# A minibinder against signal peptidase I

A binder at this site has to suit two kinds of surface at once: a largely hydrophobic helix with a few charges along it, and a patch of strands and loops that mixes nonpolar side chains with exposed hydrogen-bonding groups. The target is signal peptidase I from Alphaproteobacteria. Nothing here was measured, and all structures and effects on binding come from a prediction model.

Target sequence: MTGKNSSVYREFIRTVIVACALSFTIRTFFYEPFNIPSGSMIPTLLVGDYLFVSKASYGYSLYSIPIINRRIFFIQPKLGDVVVFRLASDNKTNYIKRIVGLPGDDIQVKNGILHINGEPVKRRRIKNFNFENDKESSTQFIETLPNGREHRIIEYSDNNSADNTPIYHVPAKHYFAMGDNRDNSQDSRFSEVGTISEENLVGRADILFFSHSEQAKLWEIWKWPFVIRYSRILEKIE

Starting binder: MSEWERRDAERRERFRRERDELMAMAAPALTSGYFYAMRRAGPGSPRRVRLPALFAFTLLFFFAMGDQL

Co-folded model of the target and the binder:
């Protein structure tokens, strides 16, 4: 191999290594892209959404900086933030849910209505939610959290299951999170998830950067203009 | 295992496979494009090829390497 060809291959390898290091740095300290295969945050996040998670929003932790075993800076999540966290039981699985309980809060669901510190969270019924291609509609509400922030939730329109829980006390440095799709979310109401330690917070979900319906495969390029959810691109996650 | 948990698991596997397929197509295309452009640019002007390649590979790695929710 000539010296010219060896130099080209060396430059290629250097370029790839630098690209990998840049990508790793951006993902570790600034923003990480995620895709949404789960329906637990419908209608706020739809299946096929792609979003950026802000890694600096709550400071850095073990899961932000692998070598450091404690959070360098902590900025407390606000009530109603949509957060990504790592499941404590396996330290591998990432969940995305809405924070509805802060440290020291008592959280209970009675007849499907969220209660924070004994007070029912205000909600008003709005037009039923119909996800694309689903024949079933879901009852949709706007919940208003105690800090005045609003978000949408859905419940099964024919679901009479008692969403009744005991009172959960949120420990210090822990949070309580629930999915916006209240009847299809494995969240802090379940012992498998429980309350979320601040050390397990990965970041706040800030913005949708891409969204597509599930009606097209990757190789069906001619369908792409028809399956992209254009109105969701660059939408802020609230 | 509930029905929604099963559907979520199936979608996670499908999305992972689709990402891997995209990478399998994109990485060779970028690599071939890099070497083609380097041949045309000659030995004396690598920045006109290297900087766009750096950007493209950074984007590739940024979007291709990630966990699912």
């Amino acid at each position: 191999m000539t010296g010219k060809n060896s130099s080209v291959y060396r430059e290629f390898i250097r370029t790839v290594i630098v690209a990998c290091a840049l990508s790793f740095t951006i993902r570790t300290f600034f923003y990480e892209p995620f895709n949404i295969p789960s329906g637990s945050m419908i209608p706020t996040l739809l299946v096929g959404d792609y979003l950026f998670v802000s890694k600096a929003s709550y400071g850095y932790s073990l899961y932000s900086i692998p070598i450091i075993n404690r959070r360098i800076f902590f900025i407390q999540p606000k009530l109603g933030d949509v957060v990504v966290f790592r499941l404590a039981s396996d330290n591998k699985t990432n969940y995305i849910k809405r924070i509805v309980g802060l440290p020291g809060d008592d959280i209970q669901v009675k007849n499907g209505i969220l209660h924070i510190n004994g007070e029912p969270v205000k909600r008003r019924r709005i037009k039923n939610f119909n996800f694309e291609n689903d024949k079933e509609s879901s009852t949709q509400f706007i919940e208003t959290l105690p800090n005045g922030r609003e978000h949408r939730i859905i419940e099964y329109s024919d679901n009479n299951s008692a969403d009744n829980t005991p009172i959960y006390h949120v420990p210090a440095k822990h949070y309580f999170a629930m999915g916006d799709n209240r009847d299809n979310s494995q969240d802090s109401r379940f012992s498998e998830v429980g309350t979320i330690s601040e050390e397990n917070l990965v970041g706040r979900a800030d913005i949708l950067f891409f969204s597509h319906s599930e009606q097209a495969k990757l190789w069906e390029i001619w369908k792409w203009p028809f399956v992209i959810r254009y109105s969701r691109i660059l939408e802020k996650i609230e | 295992m509930s029905e929604w948990e099963r559907r979520d698991a199936e979608r996670r596997e499908r999305f992972r496979r689709e990402r891997d397929e995209l990478m399998a197509m994109a990485a060779p295309a970028l690599t071939s494009g890099y070497f083609y452009a380097m041949r045309r640019a000659g030995p004396g002007s690598p920045r006109r090829v290297r900087l766009p390649a750096l950007f493209a590979f950074t984007l590739l790695f940024f979007f291709a390497m990630g966990d699912q929710l």

The 69-residue binder has two helices and a C-terminal loop. Each mutant is built on the best design so far, the incumbent, and compared with it.

## Along the target's helix

The first edit is F61K. In binder helix 2, F61 rests against target V16, A19 and C20, and its backbone hydrogen-bonds to target S23. The model suggests that F61K leaves affinity far lower than before. Of those partners, the lysine keeps only C20. A charged, flexible chain is probably a poor cover for this nonpolar stretch.

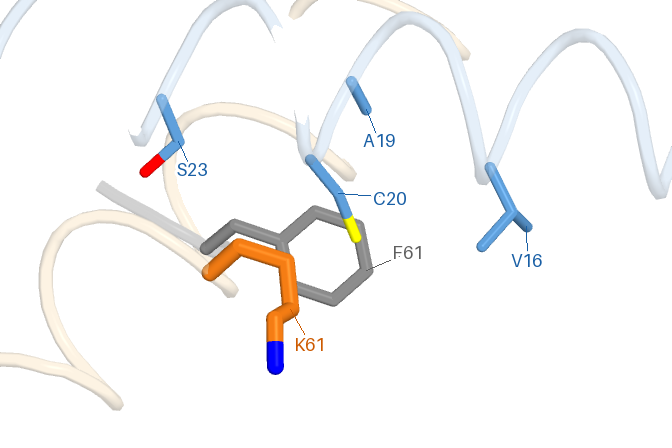
F61K beside target V16, A19, C20 and S23, with the old side chain gray, the new one orange and the target's residues blue. Dashes in these pictures mark polar contacts in a single prediction; a bond that most other predictions lack is treated as absent in the text.

Next comes W4T/R50Y/F62A/F63M. Binder W4 lies on target N184, S185 and Q186, and R50 forms a salt bridge with target E11. Binder F62 and F63 cover a patch that includes target P33 and F52. This mutant is predicted to lose affinity. The pose shifts, Y50 and A62 find no steady partner, T4 hydrogen-bonds to target N184, and M63 moves to target A19, S23 and R27. Lost aromatic packing may contribute, but no single edit can be blamed.

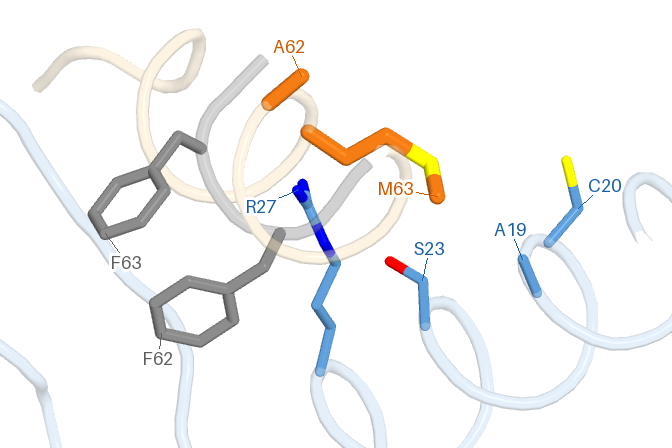
F62A and F63M near target A19, C20, S23 and R27, with the old binder laid onto the new pose.

F35I changes a helix 1 ring that touches target V8, Y9 and F12. With it in place, predicted binding falls. Isoleucine reaches only V8, which suggests that it is too short to engage the target's two aromatic residues.

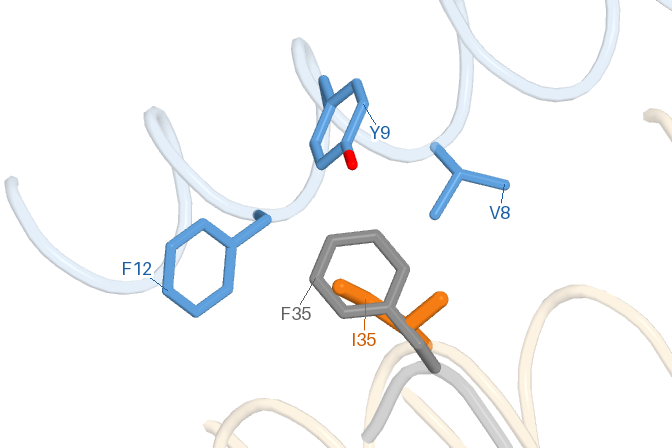
F35I with target V8, Y9 and F12.

## The target's P37 loop and the binder's aromatic residues

R11A trims a binder arginine that lies against target P37 and V47 and hydrogen-bonds to the P37 backbone. Carrying R11A, the binder is impaired in modelled binding. Alanine only grazes P37, and binder D8 loses its hydrogen bond to target S38. Arginine probably serves twice here, packing with its stem and bonding with its tip.

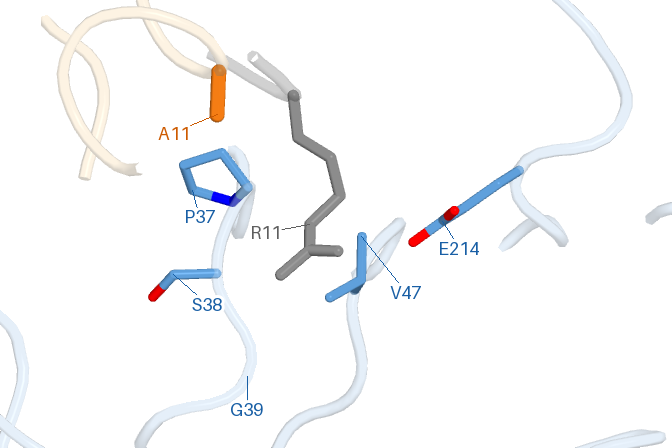
R11A with target P37, S38, G39, V47 and E214.

In E5F/F35Y/M65L/Q68R, binder E5 starts out brushing target Q186, and F35 sits on target V8, Y9 and F12. The M65 backbone bonds to target R27, and Q68 touches target N35 and P37. The model suggests that these edits leave affinity far lower. It cannot place the mutant on the target with confidence, so there are no contacts to explain the loss.

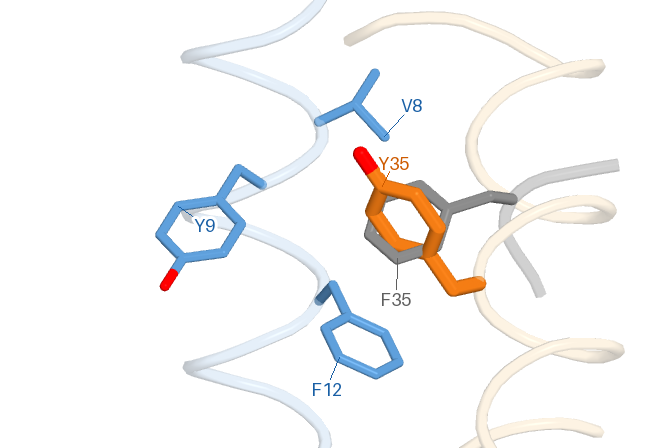
F35Y with target V8, Y9 and F12.

F63W enlarges a binder ring that nestles against target P33, F52 and F209. The variant is expected to lose affinity. Tryptophan leaves all three for target R27, and binder F61 and F62 each lose a backbone hydrogen bond. The larger ring apparently fits poorly, and a new salt bridge from binder D67 to target R27 does not compensate.

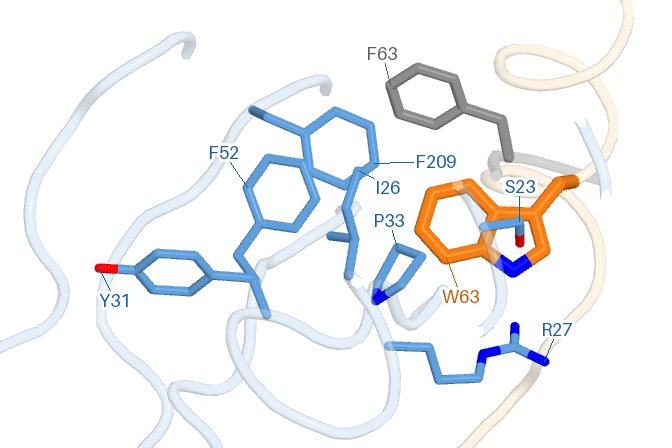
F63W with target S23, I26, R27, Y31, P33, F52 and F209.

A53Y puts a ring where the binder's alanine makes only glancing contact with target T15. With it in place, predicted binding stays about level. Tyrosine is just as loosely engaged with T15, so the extra bulk seems to find nothing to cover.

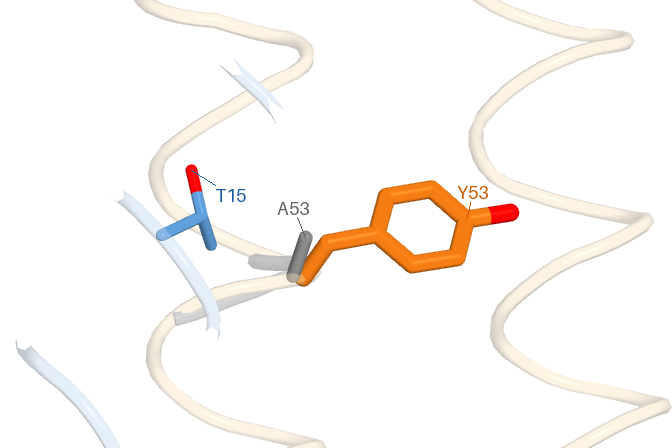
A53Y beside target T15.

R11Y again replaces the binder arginine that spans target P37 and V47. Carrying it, the binder is predicted to bind more weakly than the incumbent. Tyrosine rests on P37 but misses V47 and the backbone hydrogen bond, and binder D8 again loses its bond to target S38. Together with R11A, this suggests that bulk cannot replace arginine's reach and polar tip.

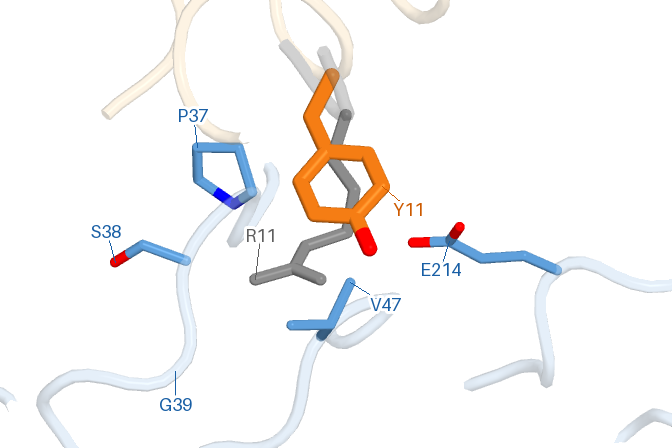
R11Y with target P37, S38, G39, V47 and E214.

F57I removes a binder ring from target F12 and V16. The model suggests that affinity ends up lower than before. Isoleucine touches target A19 instead, and binder T58 loses contact with target L22. Branching close to the backbone may suit this helix-to-helix contact poorly.

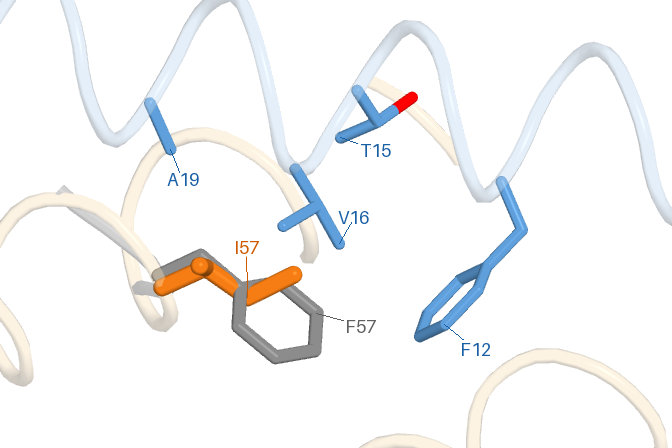
F57I with target F12, T15, V16 and A19.

Y34F deletes the hydroxyl from a binder tyrosine that lies on target F12 and hydrogen-bonds to its backbone. The variant is expected to keep roughly the incumbent's affinity. The bond goes, but the ring stays on F12 and also meets target E11. The hydroxyl appears dispensable, or the added packing offsets its loss.

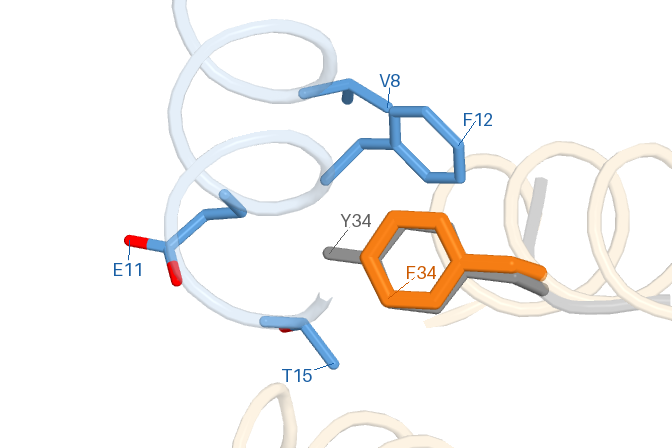
Y34F with target V8, E11, F12 and T15.

## The binder's C-terminal loop and helix 1

G66M adds a side chain to the binder's loop, where glycine scarcely meets target R27. With G66M in place, predicted binding rises. Methionine settles against target P33, F34 and Y50, and probably helps by covering nonpolar surface that glycine cannot reach. The gain comes even though binder D8 loosens from target S38. This mutant becomes the incumbent, and the edits that follow are made on top of G66M.

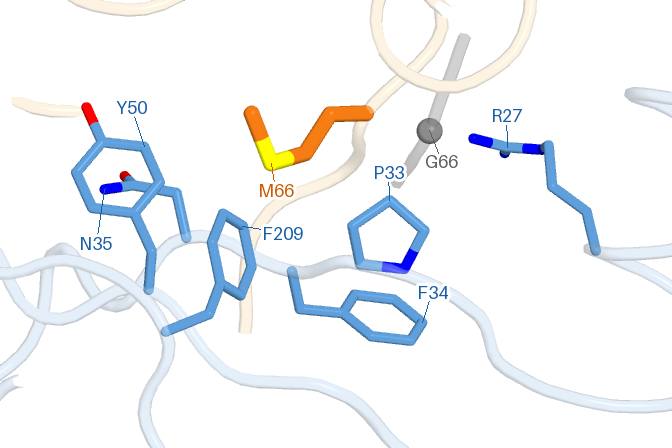
G66M with target R27, P33, F34, N35, Y50 and F209.

T31V swaps a hydroxyl for a methyl on a binder residue touching target F12. Carrying it, the binder is essentially unchanged in modelled binding. The similarly shaped valine makes the same contact, so polarity seems to matter little here. The incumbent keeps T31.

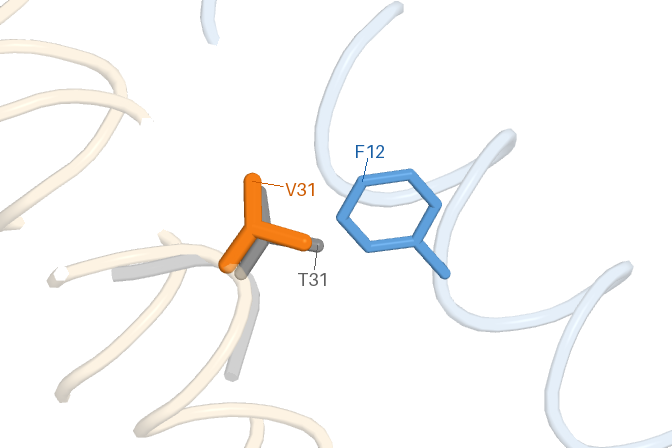
T31V beside target F12.

D8A removes a binder carboxylate that now only skims target P37 and S38. The model suggests that D8A leaves affinity about where it was. Alanine sits against S38, and with the aspartate's hydrogen bond already gone there is presumably little to lose. The edit is not kept.

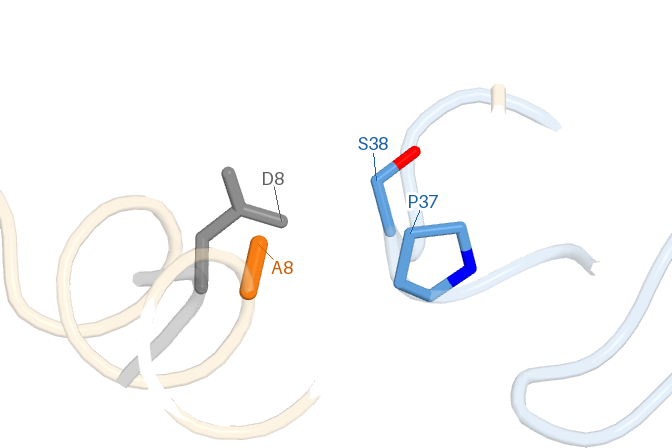
D8A with target P37 and S38.

## Charged and polar positions on the binder

R39E/R50E/F57L/F62E alters both binder helices. R39 has no lasting target contact, R50 touches target E11 close to the like charge of target R14, and F57 rests on target F12. Binder F62 lies against target I26, R27, P33 and F52, with backbone bonds to S23 and R27. This mutant is predicted to gain affinity, and it becomes the incumbent with all four edits.

Binder E62 forms a salt bridge with target R27 and a hydrogen bond with S23, while L57 fits against target T15 and V16. Binder E50 bonds to T15 despite sitting near the target's acidic E11, and E39 just reaches target K4. Charge pairing at R27 is a plausible contributor, and leucine may fit where isoleucine did not, but no edit is tested alone.

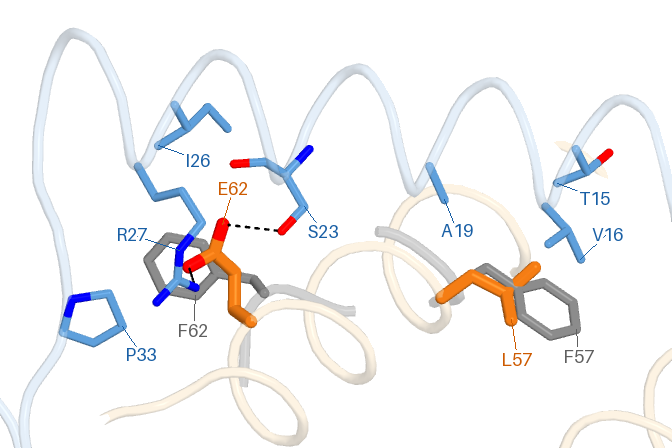
F62E and F57L with target T15, V16, A19, S23, I26, R27 and P33.

D8A returns on this incumbent, in which the binder's aspartate rests against target S38. With D8A in place, predicted binding again stays about level. Alanine holds the same contact, further evidence that the carboxylate adds little. The incumbent retains D8.

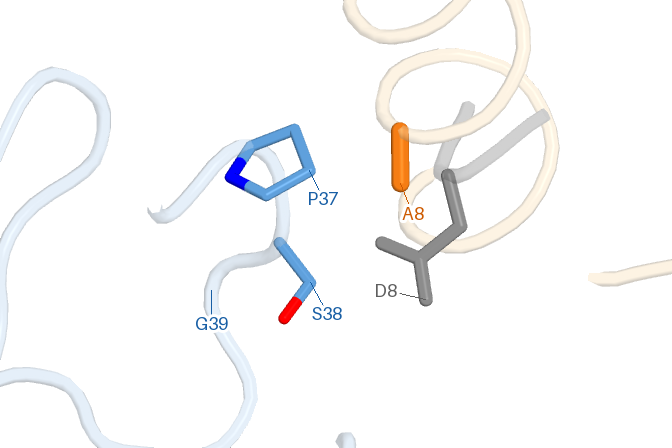
D8A with target P37, S38 and G39.

M65Q changes a binder residue that leans on target R27 and bonds to it through its own backbone. Carrying M65Q, the binder is about unchanged in computed binding, and M65 stays. Glutamine preserves both interactions and adds a hydrogen bond to target S23. That bond may only repay the cost of taking the amide out of water.

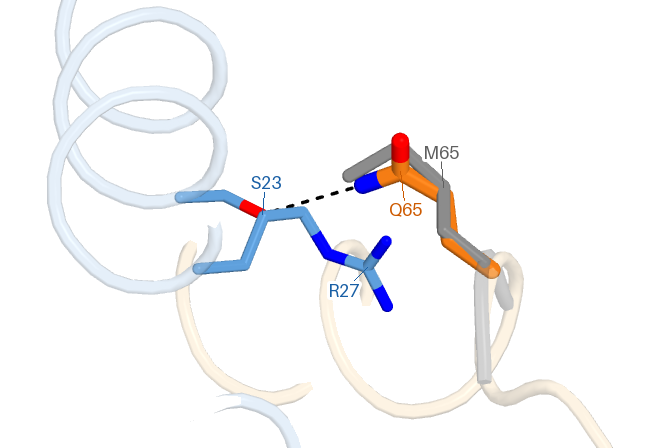
M65Q with target S23 and R27.

In R12Y/E18P/F35I/D67R, binder R12 starts on target P37, and E18 lies on target K217 and L218, bonding to the L218 backbone. Binder F35 covers target V8, Y9 and F12, while D67 touches target F34 and pairs backbones with N35. The model suggests that these edits leave affinity far lower. Y12 has no steady partner, and P18 and I35 retain only faint contacts. R67 gains a salt bridge to target E32 but sits near the like charges of target R27 and R86. Proline may also distort helix 1, where binder E21 loses target W219. Only F35I has been tested alone, with a smaller predicted loss, so the blame cannot be divided.

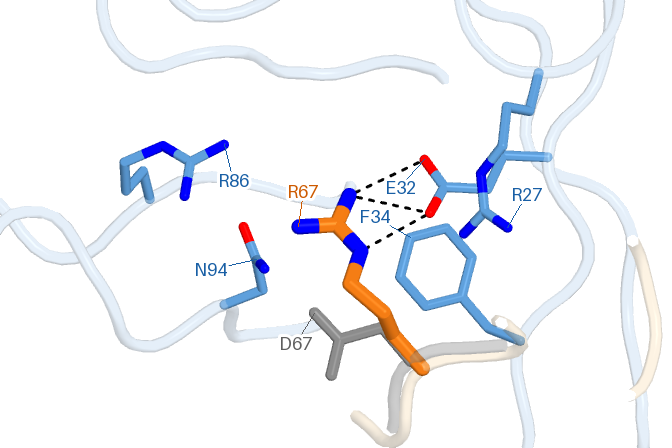
D67R with target R27, E32, F34, R86 and N94.

## What the target wants

The best design overall is R39E/R50E/F57L/F62E/G66M. It is predicted to bind better than the start, with a confidently modelled interface.

Final binder: MSEWERRDAERRERFRRERDELMAMAAPALTSGYFYAMERAGPGSPRRVELPALFALTLLFEFAMMDQL

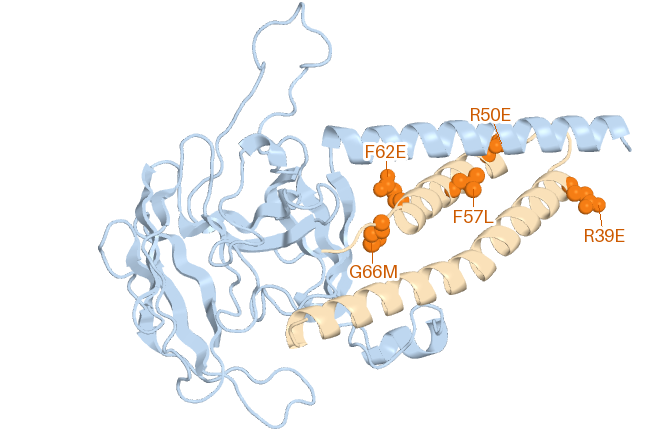
The whole final complex, with the target pale blue, the binder pale orange and the side chains that differ from the start as orange spheres.

Along the target's helix, the predictions favor nonpolar cover: phenylalanine at binder 35 for target V8, Y9 and F12, and at binder 61 for target V16, A19 and C20. At the target's P37 loop they favor arginine at binder 11, which in the final model also pairs with target E214. The one gain traced to a single edit is methionine at binder 66, against target P33, F34 and Y50. Glutamate at binder 62, facing target S23 and R27, and leucine at 57 are favored only as part of their combination. Binder L54 and L69 also pack broadly but are untested.

Binder positions 8, 31, 34, 53 and 65 tolerate the single edits tried. The predictions argue against lysine at binder 61, isoleucine at 35 or 57, tryptophan at 63, and alanine or tyrosine at 11.